Side-chain replacements in an antibody Fv directed at a helix-turn-helix DNA binding domain protein

Target, the helix-turn-helix protein: MSETQWRLRDVDNRGPDGEPHEVTGAPKDLIAYLDGPVRRDLIGAQGAELLTQLIAACNDGDMATARTVGPKLSIYTEEVAP

Starting Fv: VH: DVQLQESGPSLVKPSQTLSLTCSVTGDSISFGKWSWIRKFPGNRLEYMGYVNSSGRTNYNPSLKSRISITRDTSKNQYYLDLNSVTTEDTATYYCANGNFEYWGQGTLVTVSA VL: DIVLTQSPATLSVTPGNSVSLSCRASQSVSDYLHWYQQKSHESPRLLIKYADERESGIPSRFRGRGRGTRFRLSINSVETEDFGMYFCQQDKRLPKTFGGGTKLEIK

Co-folded model of the target and the binder:
């Protein structure tokens, strides 16, 4: 049985052709990206709190909260059909 | 509630620099992306560029390095400078956040001698 | 730059009828295609993000579909408040670009 996959789109982080960075995988793969590159680029307590909420939503499998909080960081999440 | 408001001159002479301010309330410009878009006569929209949370910028190549977008996080404002304007730069200028969910009211800037 | 071609340029419709607006991209934008409404003397309003996701507060009569190079915005049972300009916008590649717009007007 396949595990549910998530997709993260970081529209603030773009490659040389201007395309957004995407991460597709288990919630833990998204968390690794959020808690690494995204956290390193954040400034300010409100952004850090939003990121903490987004990471917690990913950890809890809570897509509804992730879809509410993520866009405030220019980060968009969705479930990916198997 | 996020609100954006453009301010600046409504009339600029050719060859001068067009300078606009976007004042943001209800959110901090220290997060996300903060953009400028303009609408020409005839309803054509053009993305001009953004400044992001790290102070990095992205500009539409059509503006040929005439554009500069900067910010002042202590005032929660970000700015557009467009150099060497011509009458072709006459447009309504909007500030907007990075996903274009929130827009300012727009300000008409006329470039005329 | 990715060119977005919207058609038709103008749609005349009687309130209560349904319409479909087209946006075609010069190269694939995947689902990075968004739709905006702009009424006279107002700022653009985000309607649909990522091809088919309605923004909060947008009536269900607005539906988006498409992927790649071909996208449509449908408005079921057009209401008088729906008249105005509609723009598509891509965010797959920088610079972000807008379509030329479709004017929805009363027949």
């Amino acid at each position: 049985m396949s595990e549910t996959q998530w997709r993260l789109r970081d529209v603030d982080n773009r490659g040389p052709d201007g395309e957004p960075h995407e991460v597709t995988g288990a919630p833990k793969d998204l968390i690794a990206y959020l808690d690494g590159p995204v956290r390193r680029d954040l400034i300010g307590a409100q952004g850090a709190e939003l990121l903490t909420q987004l990471i917690a939503a990913c950890n809890d499998g809570d897509m509804a909260t992730a879809r509410t909080v993520g866009p405030k960081l220019s980060i968009y999440t969705e479930e990916v059909a198997p | 509630d996020v609100q954006l408001q453009e301010s600046g001159p409504s009339l600029v002479k050719p060859s001068q620099t067009l300078s606009l301010t976007c004042s943001v309330t209800g959110d901090s410009i220290s997060f996300g992306k903060w953009s400028w878009i303009r609408k020409f006569p005839g309803n054509r929209l053009e993305y001009m560029g953004y400044v992001n949370s790290s102070g990095r910028t992205n500009y539409n190549p059509s503006l040929k390095s005439r554009i500069s977008i900067t910010r002042d996080t202590s005032k929660n404002q970000y700015y557009l400078d467009l150099n060497s304007v011509t009458t072709e730069d006459t447009a309504t200028y909007y500030c907007a956040n990075g996903n274009f969910e929130y827009w300012g009211q727009g300000t008409l800037v006329t470039v005329s001698a | 730059d990715i060119v977005l071609t919207q058609s038709p340029a103008t749609l005349s419709v009687t309130p209560g009828n349904s319409v479909s607006l087209s946006c075609r991209a010069s190269q694939s934008v995947s689902d990075y295609l968004h739709w905006y409404q702009q009424k006279s003397h107002e700022s653009p309003r985000l309607l649909i993000k990522y091809a088919d996701e309605r923004e909060s507060g947008i009536p269900s009569r607005f539906r988006g579909r498409g992927r790649g190079t071909r996208f449509r915005l449908s408005i079921n049972s057009v209401e008088t408040e729906d008249f105005g300009m509609y723009f598509c916008q891509q965010d797959k590649r920088l610079p972000k670009t807008f379509g030329g717009g479709t004017k929805l007007e009363i027949k």

The site centres on target strands bearing Arg7, Arg9, Glu22, Tyr76 and Glu78, flanked by loop residues Asp12, Arg14 and Asp17 and helical residues Gln46 and Arg67. The light chain makes most of the initial contacts. All structures here are predicted, and all effects on binding are computed from them rather than measured.

Numbering is sequential along each chain, and residues without a chain label belong to the target. Each variant is compared with its parent, the best design up to that point.

1. Light-chain Leu94, which lies in CDR-L3 against Arg14, is changed to Trp. Of the two, parent and variant, the better predicted binder is the parent. The variant cannot be placed reliably on the target, perhaps because the indole is too bulky for this position.

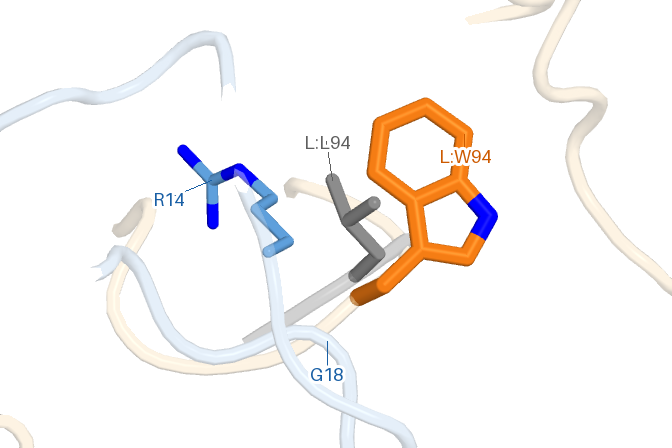
Light-chain Leu94 to Trp near Arg14 and Gly18, overlaid on the parent's pose, with the old side chain gray, the new one orange and target residues blue. Dashes in these pictures mark polar contacts in a single prediction; the text goes by what most predictions agree on, which may be fewer bonds.

2. Light-chain Tyr32 to Ala removes a CDR-L1 ring that touches Arg9, Pro20 and Glu22 and hydrogen-bonds to the last. Once alanine is introduced, the Fv becomes a weaker predicted binder. Its placement is uncertain, and a methyl group presumably supplies neither the broad surface nor the hydrogen bond.

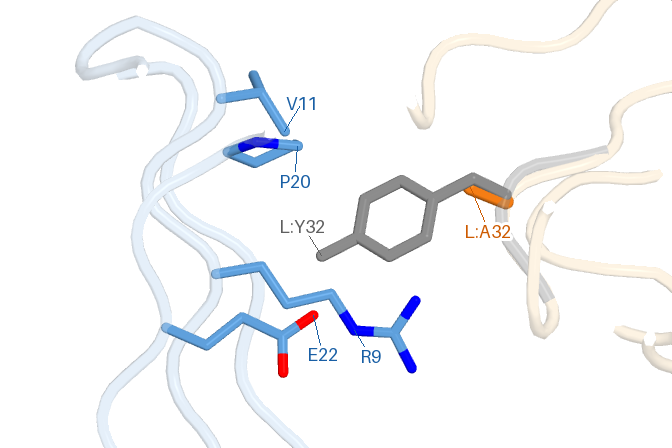
Light-chain Tyr32 to Ala, overlaid on the parent's pose, with Arg9, Pro20 and Glu22.

3. Heavy-chain Asn99 to Thr accompanies light-chain Tyr50 to Ile and Lys92 to Gln. The asparagine (CDR-H3) touches Tyr76, the tyrosine (CDR-L2) touches Arg9 and Tyr76, and the lysine (CDR-L3) only grazes the loop around Glu19. Due to these replacements, the modelled interaction is undermined. No dependable arrangement emerges; disturbed packing around Tyr76 is a possible cause, but the replacements cannot be judged separately.

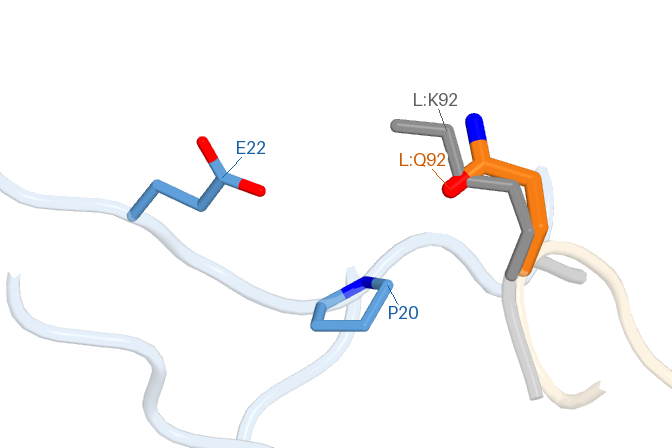
Light-chain Lys92 to Gln, overlaid on the parent's pose, with Pro20 and Glu22.

4. Heavy-chain Tyr50, a CDR-H2 residue in marginal contact with Asp12, is changed to Arg. Between parent and variant, the prediction favors the parent. Although arginine could in principle pair with Asp12, the model finds no convincing complex, and the contacts offer no explanation.

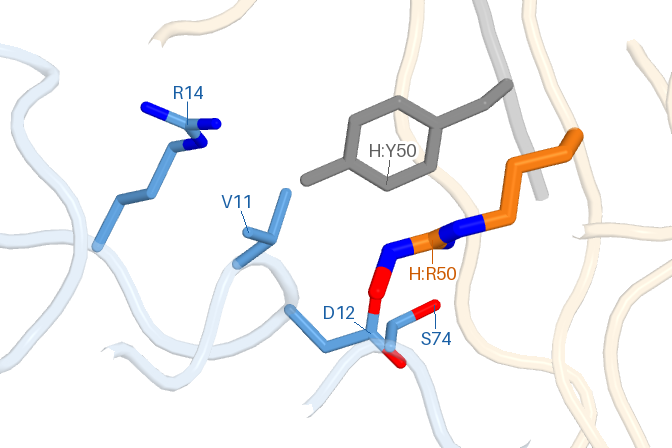
Heavy-chain Tyr50 to Arg, with Val11, Asp12 and Arg14.

5. Light-chain Tyr50 to Phe removes the hydroxyl from the ring lying against Arg9 and Tyr76. With phenylalanine introduced, the Fv is expected to bind much more tightly, and this variant becomes the parent. The ring keeps its partners, while light-chain Arg93 gains a salt bridge to Glu19. The hydroxyl may be poorly accommodated in this pose, since burying a polar group without a partner is costly.

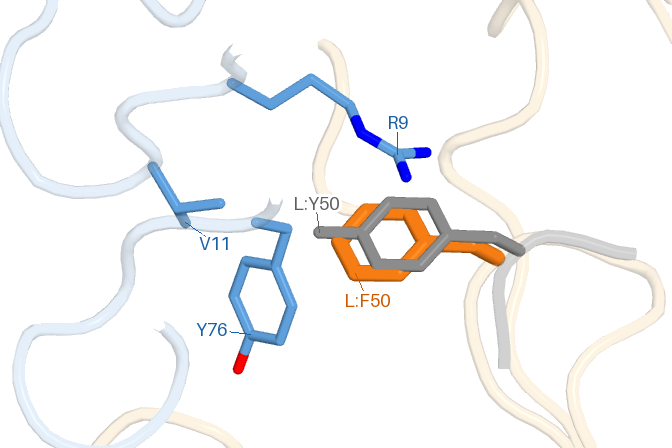
Light-chain Tyr50 to Phe, with Arg9, Val11 and Tyr76.

6. Light-chain Glu53 to Lys reverses a CDR-L2 charge that forms salt bridges with Arg9 and Arg67 but sits near Glu78. Due to this replacement, the predicted interaction is reinforced, and the lysine is carried forward. It pairs with Glu78, and light-chain Lys49 comes against Tyr76. Turning repulsion from Glu78 into attraction apparently outweighs the lost bridges and the like charge of nearby Arg9.

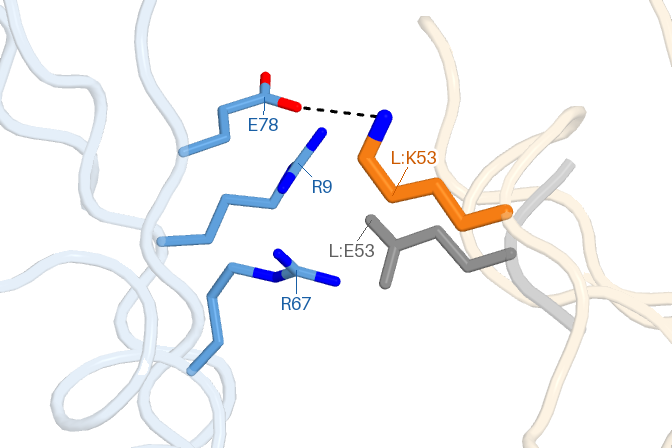
Light-chain Glu53 to Lys, with Arg9, Arg67 and Glu78.

7. Light-chain Phe50, still against Arg9 and Tyr76, is returned to Tyr. Of the two designs, the parent is by far the better predicted binder. The tyrosine keeps Arg9 but loses Tyr76, as does light-chain Lys49, and heavy-chain Phe31 leaves Leu73. A new backbone hydrogen bond from heavy-chain Gly32 to Lys72 does not compensate. The hydroxyl again seems to hinder packing here.

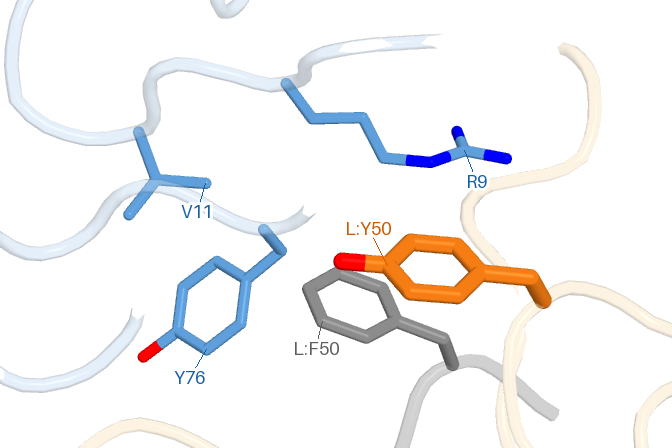
Light-chain Phe50 to Tyr, with Arg9, Val11 and Tyr76.

8. Heavy-chain Lys33 to Glu alters a CDR-H1 residue that forms a salt bridge with Asp12. Once glutamate is introduced, the Fv becomes a weaker binder in the model. The new side chain pairs with Arg14 but lies near the like charge of Asp12, and light-chain Lys92 loses its backbone hydrogen bond to Arg14. Leaving Asp12 without a positive partner may cost more than the new pairing returns.

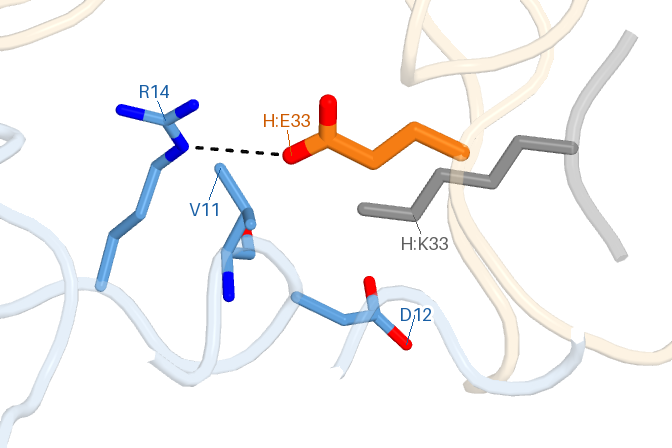
Heavy-chain Lys33 to Glu, with Val11, Asp12 and Arg14.

9. Light-chain Lys92, which in this parent forms a salt bridge with Glu19 and a backbone hydrogen bond to Arg14, is changed to Ser. The replacement severely undermines the computed interaction. Serine only skims the loop, and light-chain Lys49 leaves Tyr76. Engaging Glu19 probably requires both length and positive charge.

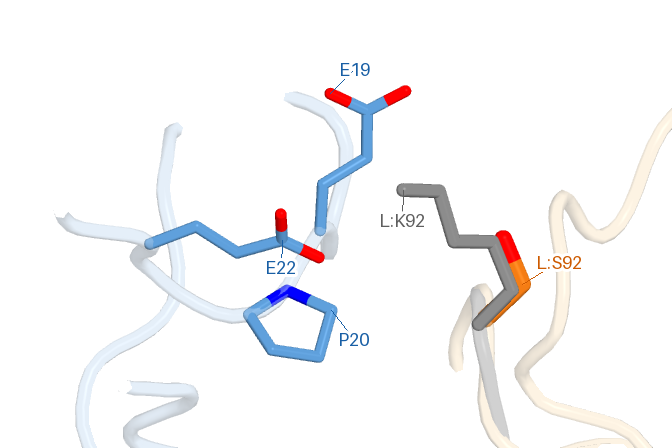
Light-chain Lys92 to Ser, with Glu19, Pro20 and Glu22.

10. Heavy-chain Lys33 to Glu and Ser54 to Lys are combined with light-chain Phe50 to Tyr. In the parent, the lysine pairs with Asp12, the serine (CDR-H2) brushes Ile43, and the phenylalanine touches Arg9 and Tyr76. Of the two designs, the better predicted binder is the variant, and all three replacements are retained. The Fv shifts on the target. Heavy-chain Lys54 takes over the Asp12 salt bridge and contacts Asp41 and Ile43, heavy-chain Glu33 touches Val11 and hydrogen-bonds to Ser74 and Tyr76, and light-chain Tyr50 moves against Glu78. The glutamate and tyrosine were each unfavorable alone, so the gain seems to belong to the combination and its new pose.

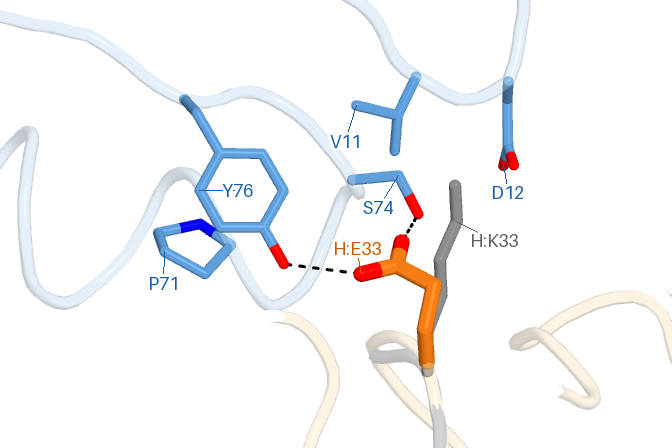
Heavy-chain Lys33 to Glu, with the parent overlaid on the new pose, showing Val11, Asp12, Ser74 and Tyr76.

11. Heavy-chain Phe31 to Trp, Gly32 to Ile and Ser53 to Glu are made together. The phenylalanine rests against Gln46, Leu50 and Lys72, the glycine shares a backbone hydrogen bond with Lys72, and the serine has no consistent partner. With these introduced, the Fv becomes a much weaker predicted binder. The pose moves: the tryptophan meets Pro71 and Lys72, the isoleucine adds Leu73, and the glutamate bonds to the backbone from Gly44 to Gly47. However, heavy-chain Glu33 loses its packing with Ser74 and its bond to Tyr76, and heavy-chain Asn52 its bond to Asp12. The added bulk may collectively displace these polar contacts.

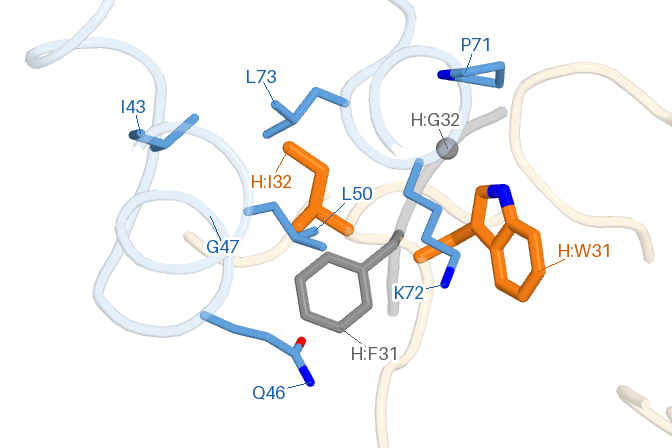
Heavy-chain Phe31 to Trp and Gly32 to Ile, with Gln46, Leu50, Pro71, Lys72 and Leu73.

12. Light-chain Leu94, still against Arg14, is changed to Trp in the current parent. Due to this replacement, the modelled interaction is undermined. Tryptophan finds no lasting target contact, and light-chain Lys92 no longer packs against Glu19. As in variant 1, the larger ring appears to fit poorly beside this loop.

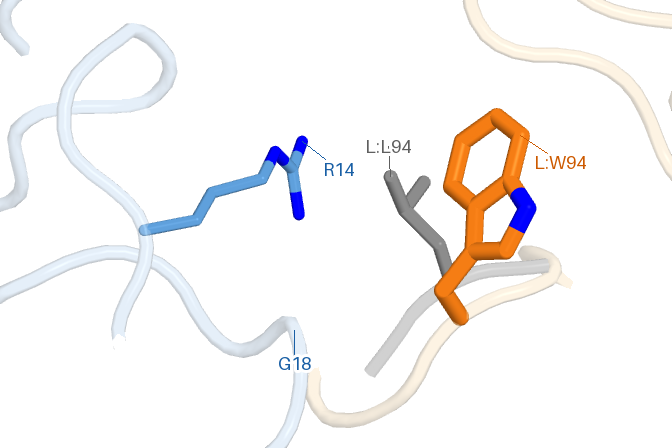
Light-chain Leu94 to Trp, with Arg14 and Gly18.

13. Heavy-chain Glu33 to Tyr accompanies light-chain Tyr50 to Asp and Asp91 to Pro. The original residues respectively hydrogen-bond to Ser74 and Tyr76, touch Glu78, and hold Arg9 through a salt bridge and a backbone hydrogen bond. Between parent and variant, the prediction strongly favors the parent. The variant has no reliable placement. Lost polar contacts, an acid near Glu78 and a proline-constrained CDR-L3 could all contribute.

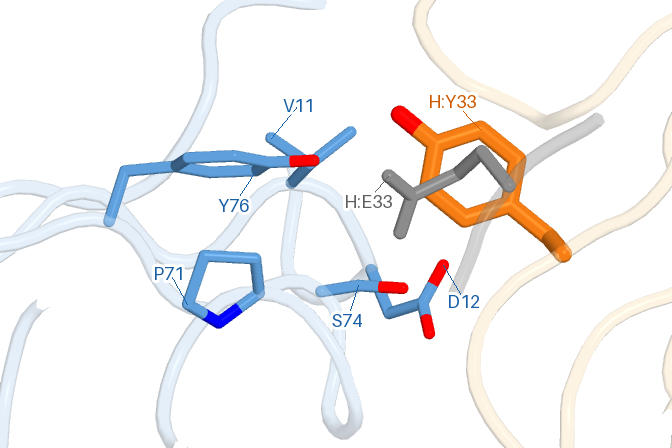
Heavy-chain Glu33 to Tyr, with Val11, Asp12, Ser74 and Tyr76.

14. Heavy-chain Glu33 to Gln neutralizes the side chain that bonds to Ser74 and Tyr76 and lies near Asp12. Once glutamine is introduced, the Fv is expected to bind far more weakly. The amide hydrogen-bonds to Asp12 and the Val11 backbone but abandons Tyr76, while heavy-chain Lys54 loses Asp12, Asp41 and Ile43. In this pose the carboxylate apparently organizes the surrounding contacts, despite its acidic neighbour.

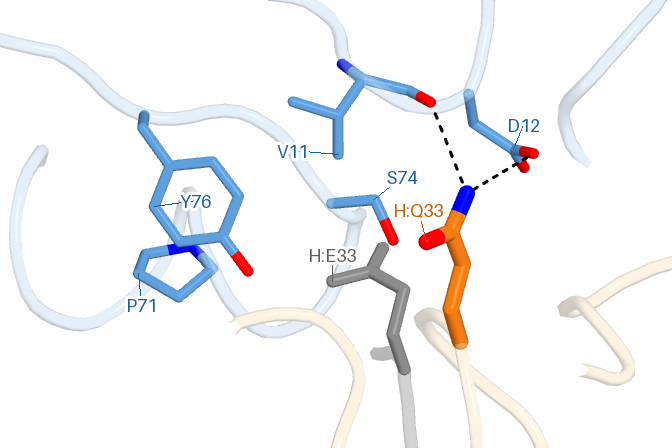
Heavy-chain Glu33 to Gln, with Val11, Asp12, Ser74 and Tyr76.

15. Light-chain Asp31, which forms a salt bridge from CDR-L1 to Arg7, is changed to Tyr. The replacement undermines the predicted interaction. Tyrosine lies against Arg7 and hydrogen-bonds to it, while light-chain Lys92 loses its packing with Glu19. A neutral ring seems an incomplete substitute for the charge pair.

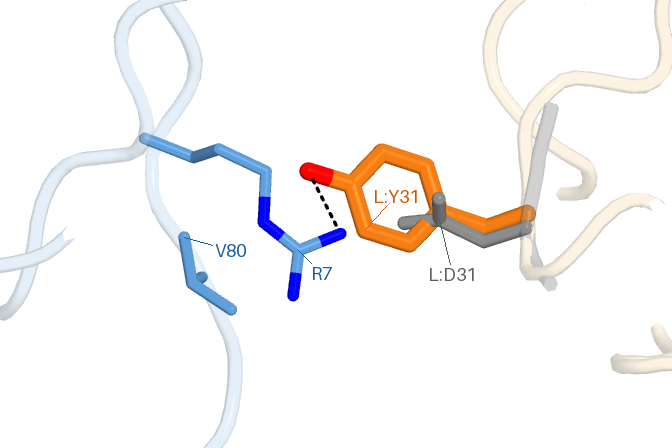
Light-chain Asp31 to Tyr, with Arg7 and Val80.

16. Heavy-chain Asn52 to Glu joins light-chain Asp31 to Pro and Tyr32 to Thr. The asparagine (CDR-H2) hydrogen-bonds to Asp12, the aspartate pairs with Arg7, and the tyrosine covers Arg9 while bonding to Arg7 and Glu22. Of the two designs, the parent is much the better predicted binder. The variant's position is unresolved. Stripping CDR-L1 of its contacts and placing an acid beside Asp12 are plausible causes that cannot be separated.

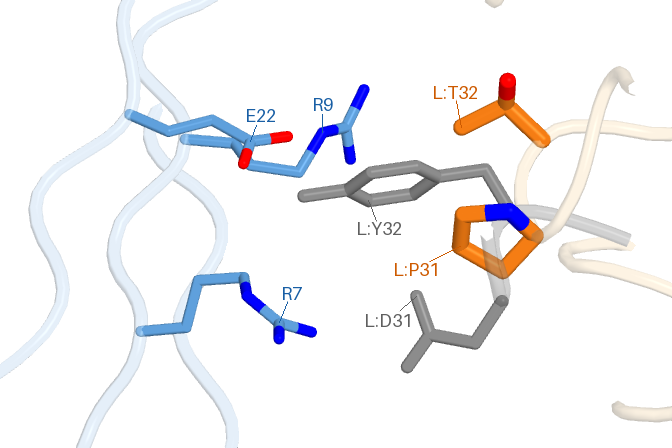
Light-chain Tyr32 to Thr and Asp31 to Pro, with Arg7, Arg9 and Glu22.

The best design overall is variant 10, which has a confidently modelled interface and is predicted to bind far better than the starting Fv. It differs by heavy-chain Lys33 to Glu and Ser54 to Lys, and light-chain Glu53 to Lys.

Final Fv: VH: DVQLQESGPSLVKPSQTLSLTCSVTGDSISFGEWSWIRKFPGNRLEYMGYVNSKGRTNYNPSLKSRISITRDTSKNQYYLDLNSVTTEDTATYYCANGNFEYWGQGTLVTVSA VL: DIVLTQSPATLSVTPGNSVSLSCRASQSVSDYLHWYQQKSHESPRLLIKYADKRESGIPSRFRGRGRGTRFRLSINSVETEDFGMYFCQQDKRLPKTFGGGTKLEIK

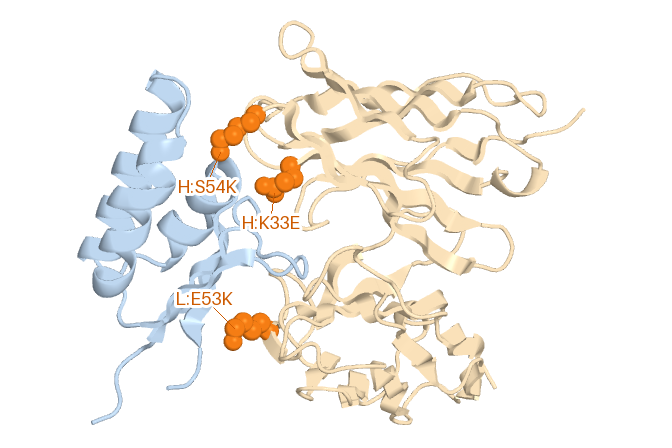
The final complex, with the target pale blue, the Fv pale orange and side chains that differ from the start as orange spheres.

The predictions favor a binder that matches this target's mixed charges locally. On the light chain, this means acids at positions 31 and 91 facing Arg7 and Arg9, tyrosine at 32 reaching Glu22, lysine at 53 beside Glu78, and long basic side chains at 92 and 93 for Glu19 and Asp17. Leucine at light-chain 94 suits Arg14 better than tryptophan. Light-chain 50 is aromatic in every favored design: phenylalanine where it meets Arg9 and Tyr76, and tyrosine in the shifted pose beside Glu78.

On the heavy chain, the predictions favor a positive partner for Asp12, finally supplied by Lys54 alongside Asn52, with Glu33 bonding to Ser74 and Tyr76. Heavy-chain Phe31 and Gly32 complete the interface around Lys72. They disfavor shortening light-chain Tyr32 or Lys92, neutralizing light-chain Asp31 or heavy-chain Glu33, placing arginine at heavy-chain 50, and introducing glutamate at heavy-chain 33 without accompanying changes.